The target is a bacterial GIY-YIG nuclease family protein, or possibly one domain of it: MKNVTYILKCSDNSLYTGWTNDIKHRLKMHNEGKGAKYTRGRGPVELVYLEEFDTKQEAMSKEAKIKRLTRKEKLLLIENYQQEQKLNLEH

The starting binder is a nanobody (VHH): QWQLVESGGGLVQAGGSLRLSCTASGFSLGNRNVGWYRQTAGNEREWVAFIYIGNITIYADSVKGRFTISRDNAKNTVYLQMNSLKPEDTAVYYCAAYDRRRNAYSWGQGTPVTVSS

Folding the sequences together gives this model.
Amino acid sequence: MKNVTYILKCSDNSLYTGWTNDIKHRLKMHNEGKGAKYTRGRGPVELVYLEEFDTKQEAMSKEAKIKRLTRKEKLLLIENYQQEQKLNLEH
Amino acid sequence: QWQLVESGGGLVQAGGSLRLSCTASGFSLGNRNVGWYRQTAGNEREWVAFIYIGNITIYADSVKGRFTISRDNAKNTVYLQMNSLKPEDTAVYYCAAYDRRRNAYSWGQGTPVTVSS
């Protein structure tokens, strides 16, 4: 299982940052309303950022860094990430 | 402007297969989260399968191992391959993609699936 830091966009347009070693299980829990308290009642969620790490400690460290960002900074991070993913998909 | 059109539904015997298609116009599905939902009369829509960025896929327990969601970016289409169909899979199937401008999901009109025993 890969360690990841992720950002979800909820149905109310709010952003949730988390980390997990099982992204499929975590996304299933969020969609079933069994995820983090913050995301309950705000589903279905959209996965807008995903970064993989070799260690749990790295994923937790990145999560903490992202949580300190303002909303505008998070949106810029997400936009840059999605632009990179779009370029990779086209190749 | 944004439109999602489901197709591929119909009548099928239990144990059979169908492939549903969800084709978008006015926007790209390629770098988006796309989901399939289903609804029976008198009940709320329930999620069935999602495909996320990075082609991460998840399935509801009731369909895992029988249904497969996939994406064809060249055709701007997301598929739901439904194998080993059961009468309890009978529902209207909807695809959904999040419309960031409206802060809401855009839904198709639905494609009905009937599985006879």

The site spans the target's helical residues from Ile23 to Glu32 and from Tyr81 to Leu89, along with strands and loops around Lys9 and Glu46. Numbering is sequential along each chain and follows no antibody scheme; residues belong to the binder unless assigned to the target. All structures and outcomes here are computed, by evaluating predicted interfaces, rather than measured. Each round edits the incumbent, the best design so far.

## Round 1: Y52D and I53M

In CDR2, Tyr52 rests on target Leu27 and Leu47 and hydrogen-bonds to target Asn31, while Ile53 meets target Leu47, Val48 and Tyr81. With both replaced, predicted affinity decreases sharply, and no reliable pose emerges. Putting a charged aspartate against leucines is a plausible cause.

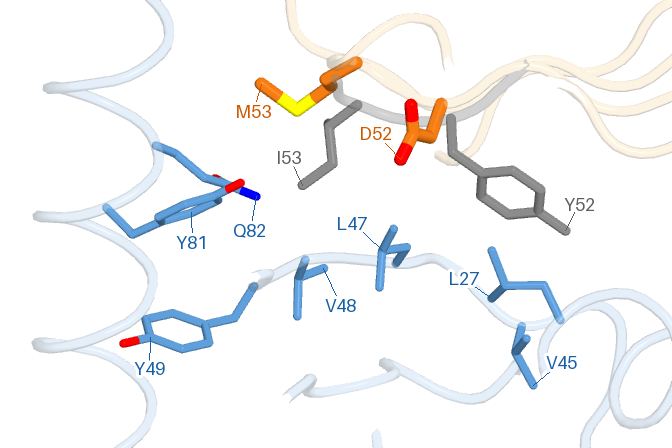
Y52D and I53M are overlaid on the incumbent's pose near target Leu27, Leu47 and Tyr81, with old side chains gray, new ones orange and target residues blue. The close-ups each come from a single predicted structure, whose polar contacts are dashed; the description keeps to bonds found in a majority of the models.

## Round 2: Y52H and R100G

Tyr52 now trades the ring that covers the target leucines for a smaller one, and CDR3 gives up Arg100, which forms a salt bridge with target Glu46. The variant is far less likely to bind, by the model, and its placement is uncertain. Histidine may be too small and polar to stand in for tyrosine.

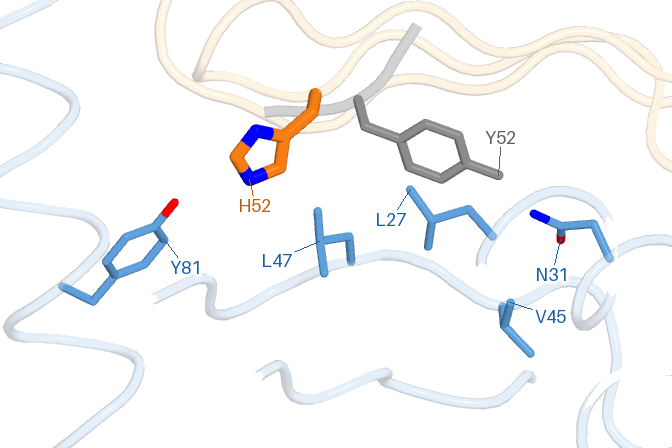
Y52H is shown with target Leu27, Asn31 and Leu47.

## Round 3: I58F and Y105V

Ile58 in CDR2 lies against target Lys24, Leu27 and Lys28, and Tyr105 in CDR3 against target Pro44. The pair is predicted to be strongly deleterious. There is no dependable pose to inspect, but phenylalanine could crowd the helix.

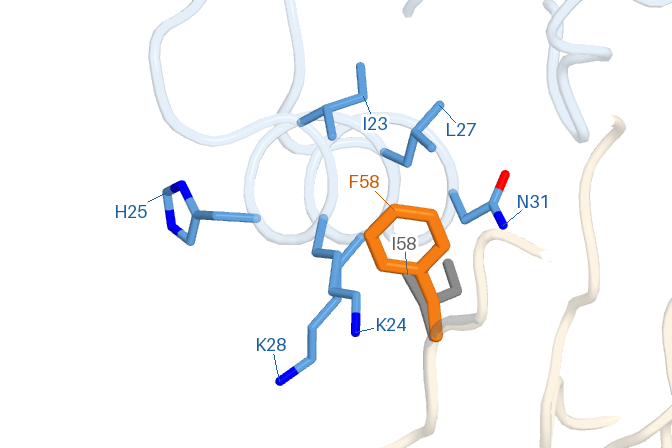
I58F is overlaid on the incumbent's pose beside target Lys24, Leu27 and Lys28.

## Round 4: I58T and N103L

Ile58, on that same helix, changes together with CDR3's Asn103, which hydrogen-bonds to the backbone of target Ser11 and touches target Asn13. Predicted binding is much weaker, with no convincing arrangement of the chains. Threonine offers less nonpolar surface and leucine's side chain cannot hydrogen-bond, so either could be responsible.

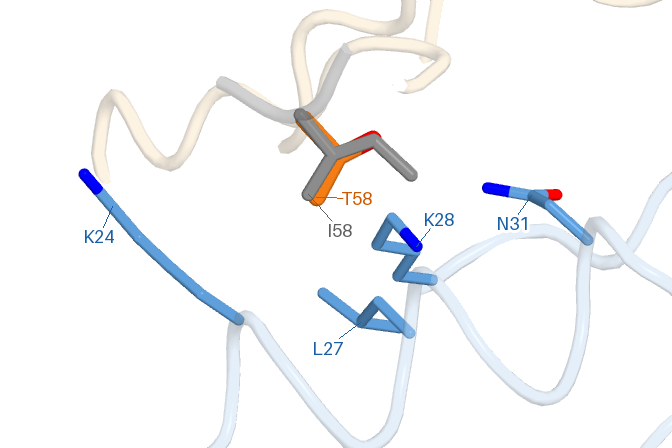
I58T appears with target Lys24, Leu27 and Lys28.

## Round 5: I58L and Y98N

The helix contact Ile58 becomes its isomer, and asparagine replaces Tyr98, a CDR3 residue lying on target Lys9 and Glu46. Predicted affinity decreases, and the pose is again uncertain. Leucine preserves hydrophobicity, so altered branching or the missing ring may explain the loss.

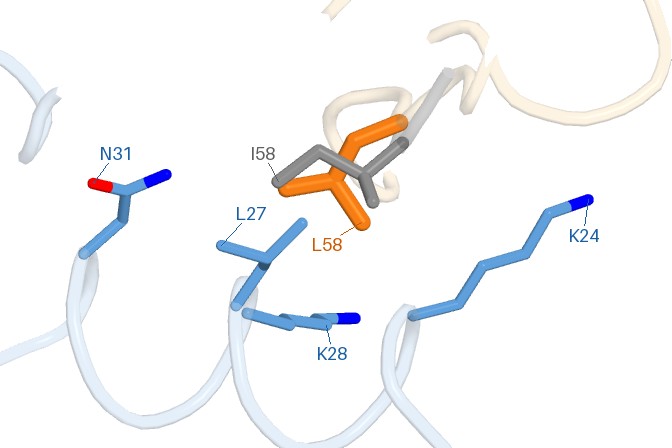
I58L faces target Lys24, Leu27 and Lys28.

## Round 6: N31L and R100S

Asn31 in CDR1 hydrogen-bonds to the backbone of target Gln82, and Arg100 pairs with target Glu46. When both are replaced, the modelled interface improves, and this variant becomes the incumbent.

Leu31 lies along target Gln82, Gln85, Lys86 and Leu89, while Ser100 only grazes target Lys9 and Glu46. Nearby, Asn33 exchanges its hydrogen bonds to target Glu46 and Leu47 for one to the backbone of target Val45, and Ile53 trades target Val48 for Gln85. Leucine's packing on the nonpolar parts of the helix probably outweighs the lost salt bridge, though two edits share this result.

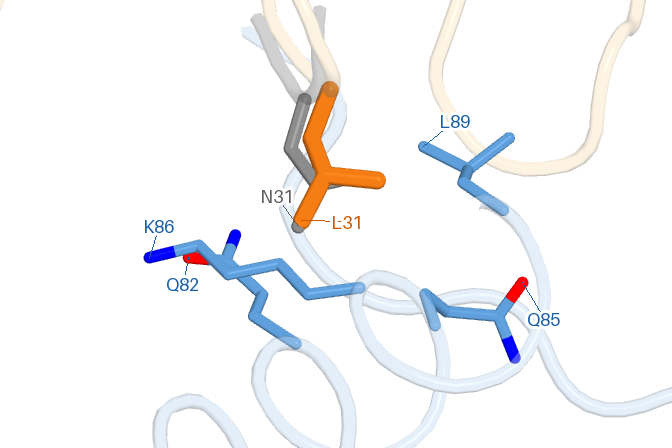
N31L is shown along target Gln82, Gln85, Lys86 and Leu89.

## Round 7: F50T and G54L

Both CDR2 residues make only marginal contact, Phe50 with target Asn31 and Gly54 with target Gln85. The modelled interface deteriorates severely. The new side chains hardly engage, while Leu31 loses target Gln82 and Ile53 loses target Gln85. Glycine may permit a loop shape that leucine resists.

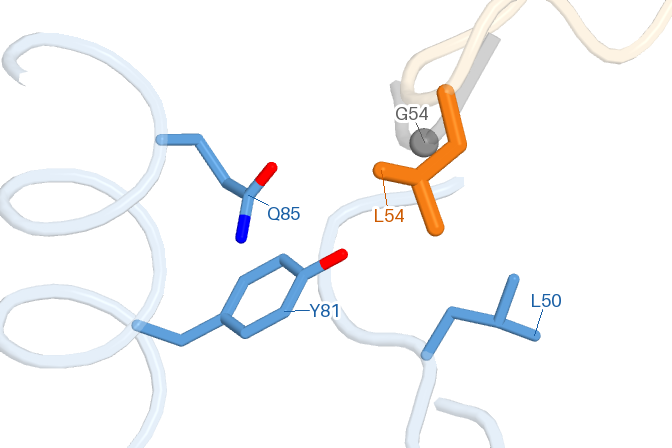
G54L appears near target Leu50, Tyr81 and Gln85.

## Round 8: G30D and Y59R

Gly30 in CDR1 just reaches target Leu89, and Tyr59 in CDR2 brushes target Lys28. Predicted binding is weaker. Both new residues remain peripheral, and Ile53 slips off target Gln85. The contacts offer no clear explanation.

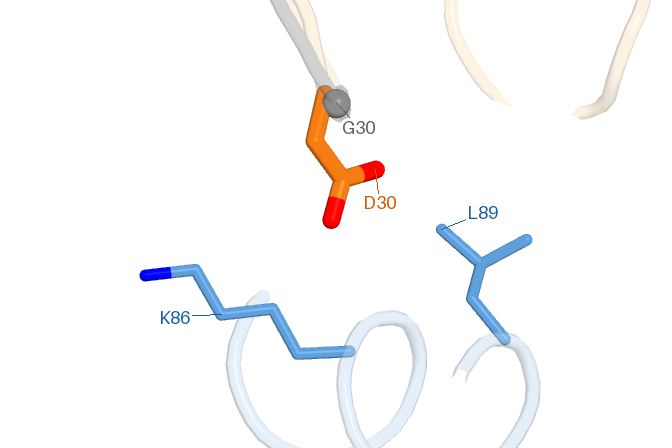
G30D is drawn with target Lys86 and Leu89.

## Round 9: Y98R and S100R

Tyr98 rests on target Glu46, which Ser100 only skims. Arginine at both positions is predicted to be deleterious. Arg98 does form a salt bridge with target Glu46 and a hydrogen bond to the backbone of target Cys10, but Arg100 fails to recover its original pairing. Meanwhile, Leu31 loses target Gln82 and Asn33 its bond to target Val45, so losses elsewhere may cancel the local gains.

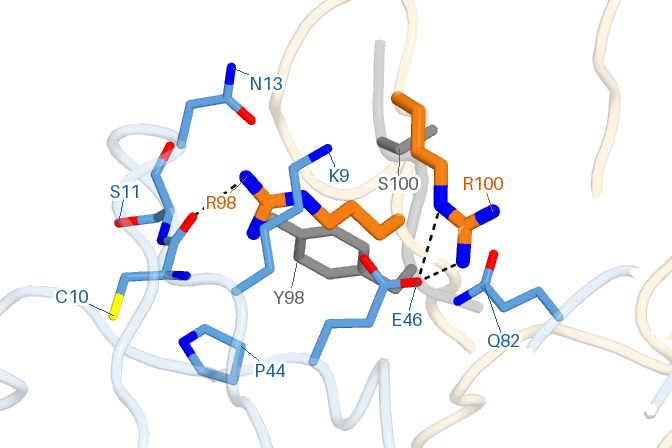
Y98R and S100R are shown near target Lys9, Cys10, Ser11 and Glu46.

## Round 10: L31P and I53T

Leu31 covers the target helix from Gln82 to Leu89, and Ile53 contacts target Leu47, Tyr81, Gln82 and Gln85. By the model, this variant is less likely to bind. Pro31 keeps only target Gln85 and Lys86; Thr53 keeps target Leu47 and Tyr81, hydrogen-bonding to the latter. That bond apparently cannot repay the reduced packing.

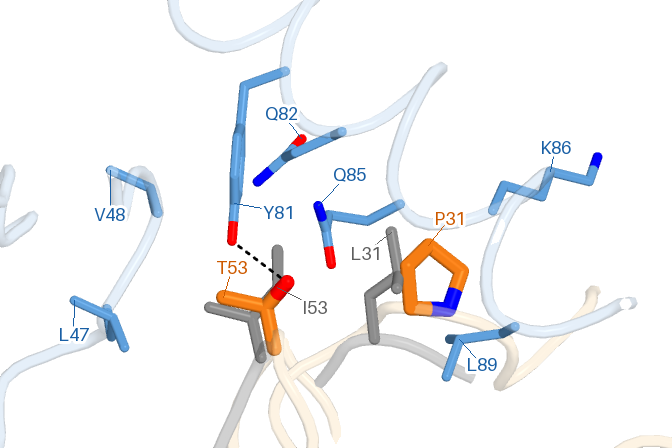
L31P and I53T appear with target Leu47, Tyr81, Gln85 and Lys86.

## Round 11: Y52E and N103H

Tyr52 still sits on target Leu27 and Leu47, while Asn103 touches target Ser11 and hydrogen-bonds to target Asn13. Predicted affinity decreases steeply, leaving no trustworthy pose. As in round 1, a carboxylate probably suits the leucine patch poorly, although His103 may contribute.

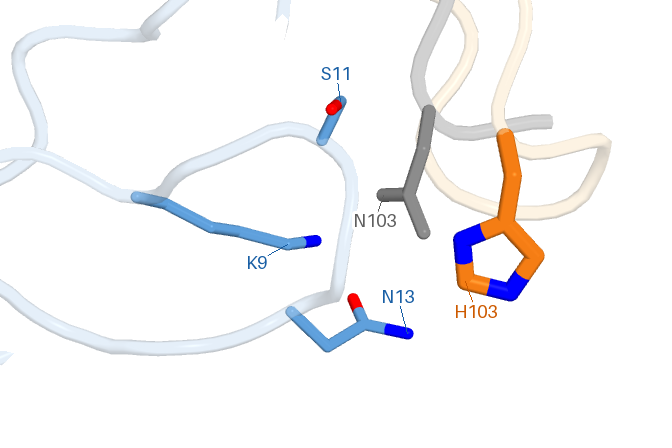
N103H is overlaid on the incumbent's pose near target Lys9, Ser11 and Asn13.

## Round 12: L31N and Y98W

Leu31, on the target helix, reverts to asparagine, and Tyr98, on target Glu46, gains a larger ring. The modelled interface deteriorates. Trp98 keeps its partner, but the binder's Asn31 holds only target Leu89, supporting the idea that leucine's broader coverage matters.

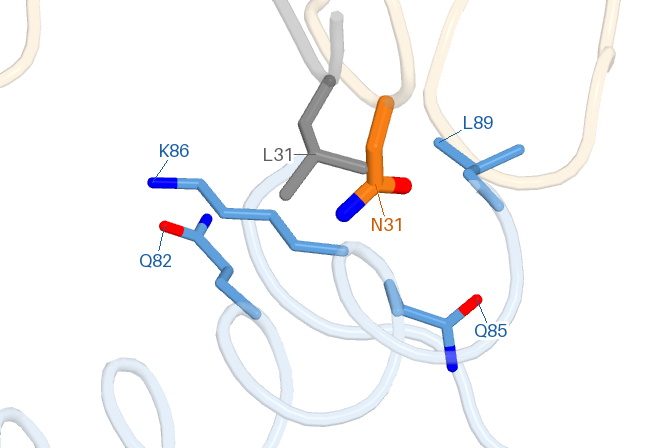
L31N is drawn beside target Gln82, Gln85, Lys86 and Leu89.

## Round 13: G30I and N103M

Gly30 sits at the edge of target Leu89, and Asn103 hydrogen-bonds to target Asn13. With hydrophobic replacements at both, predicted binding is weaker. Met103 meets target Ser11 and Asp12 without that bond, Ile30 adds little, and Leu31 loses target Leu89. Either loss could matter.

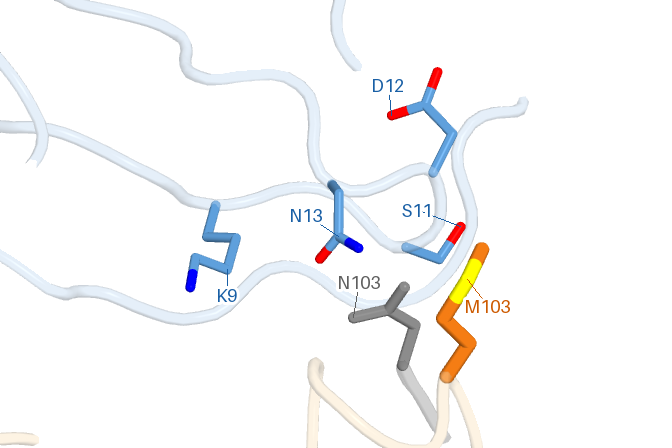
N103M appears with target Ser11, Asp12 and Asn13.

## Round 14: N33Q and F50T

Asn33 in CDR1 hydrogen-bonds to the backbone of target Val45 and leans on target Glu46; Phe50 scarcely reaches target Asn31. Predicted affinity increases greatly, and both replacements join the incumbent.

Gln33 bonds to the backbone at both target Val45 and Leu47. Ser100 gains a hydrogen bond to target Glu46 and Tyr98 reaches target Pro44, although Leu31 lets go of target Gln82. Glutamine's extra methylene plausibly gives its amide the reach to bridge the strand. Thr50 remains marginal and also appeared in round 7, which points toward Gln33 without isolating it.

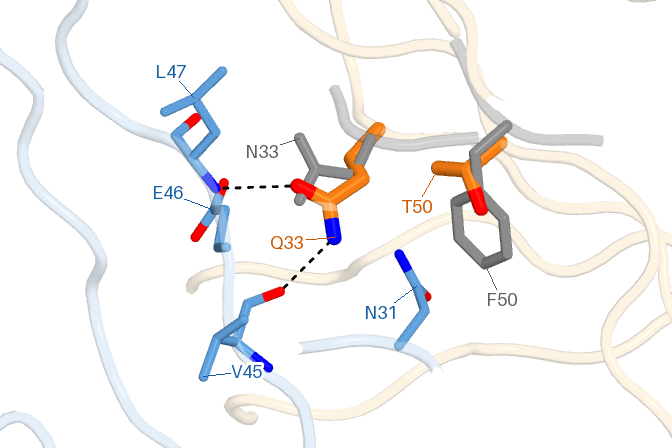
N33Q and F50T are shown with target Asn31, Val45, Glu46 and Leu47.

## Round 15: L31T and Y105F

Leu31 now contacts target Gln85, Lys86 and Leu89, while Tyr105 only brushes target Pro44. The combination is predicted to be deleterious. Both new residues keep the same partners, so the contacts leave this result unexplained.

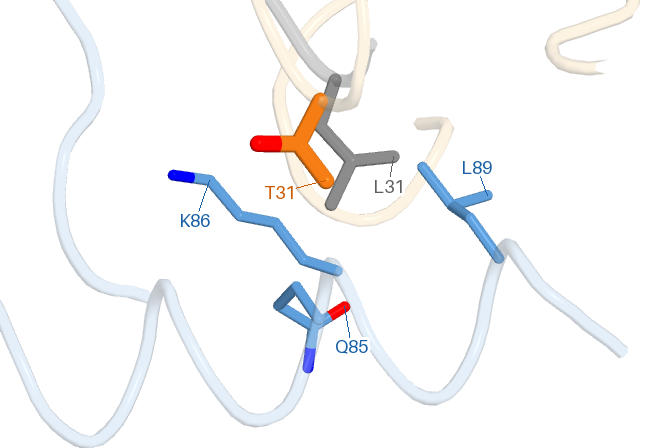
L31T faces target Gln85, Lys86 and Leu89.

## Round 16: L31I and Y98D

Leu31, on the same helix, changes alongside Tyr98, which covers target Pro44 and Glu46. Predicted binding is far weaker. Ile31 retains the helix contacts and adds target Gln82, but Asp98 makes almost no contact, and Ser100 loses its hydrogen bonds to target Lys9 and Glu46. Removing the ring and bringing two carboxylates near each other probably unsettles CDR3.

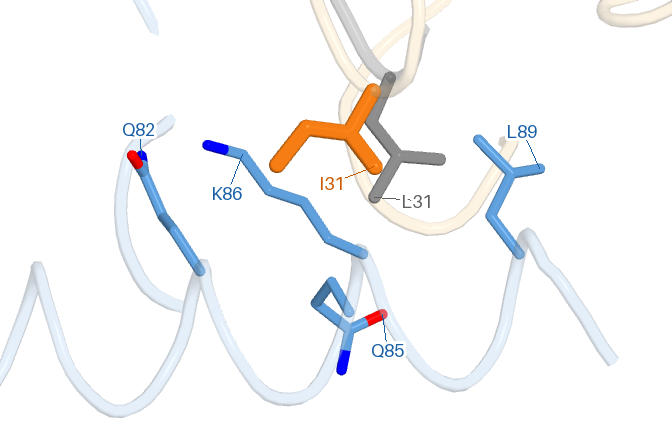
L31I is drawn along target Gln82, Gln85, Lys86 and Leu89.

## The resulting design

The best design is that of round 14, carrying N31L, N33Q, F50T and R100S. Its interface is modelled with confidence, and its predicted binding is much stronger than the starting nanobody's.

Its sequence is: QWQLVESGGGLVQAGGSLRLSCTASGFSLGLRQVGWYRQTAGNEREWVATIYIGNITIYADSVKGRFTISRDNAKNTVYLQMNSLKPEDTAVYYCAAYDSRRNAYSWGQGTPVTVSS

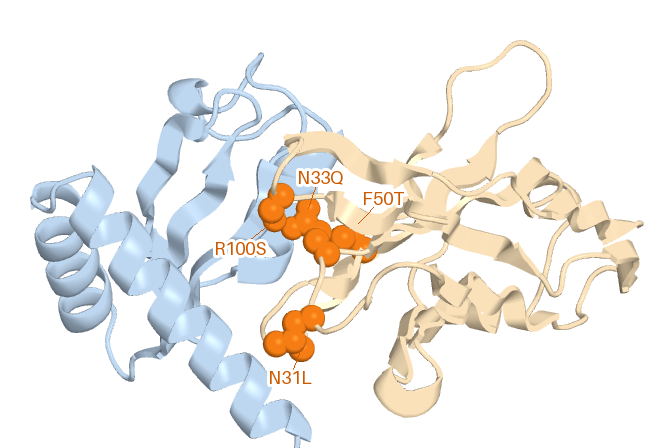
The whole final complex shows the target in pale blue, the binder in pale orange and the side chains changed from the start as orange spheres.

Because replacements come in pairs, preferences at single positions are inferences. The predictions favor nonpolar packing on the helices and the adjoining strand: leucine at 31 against target Gln85, Lys86 and Leu89, tyrosine at 52 across target Leu27 and Leu47, and isoleucines at 53 and 58. Framework Trp47 and Asp61 also engage target Lys28, but neither is tested.

Around target Glu46 and Lys9, the predictions favor an aromatic tyrosine at 98 and neutral hydrogen-bonding side chains: glutamine at 33 for the backbone of target Val45 and Leu47, serine at 100 for target Glu46, and asparagine at 103 for target Lys9, Ser11 and Asn13. They disfavor acidic residues at 52, either charge at 98, hydrophobic residues at 103, and larger residues in place of Gly30 or Gly54.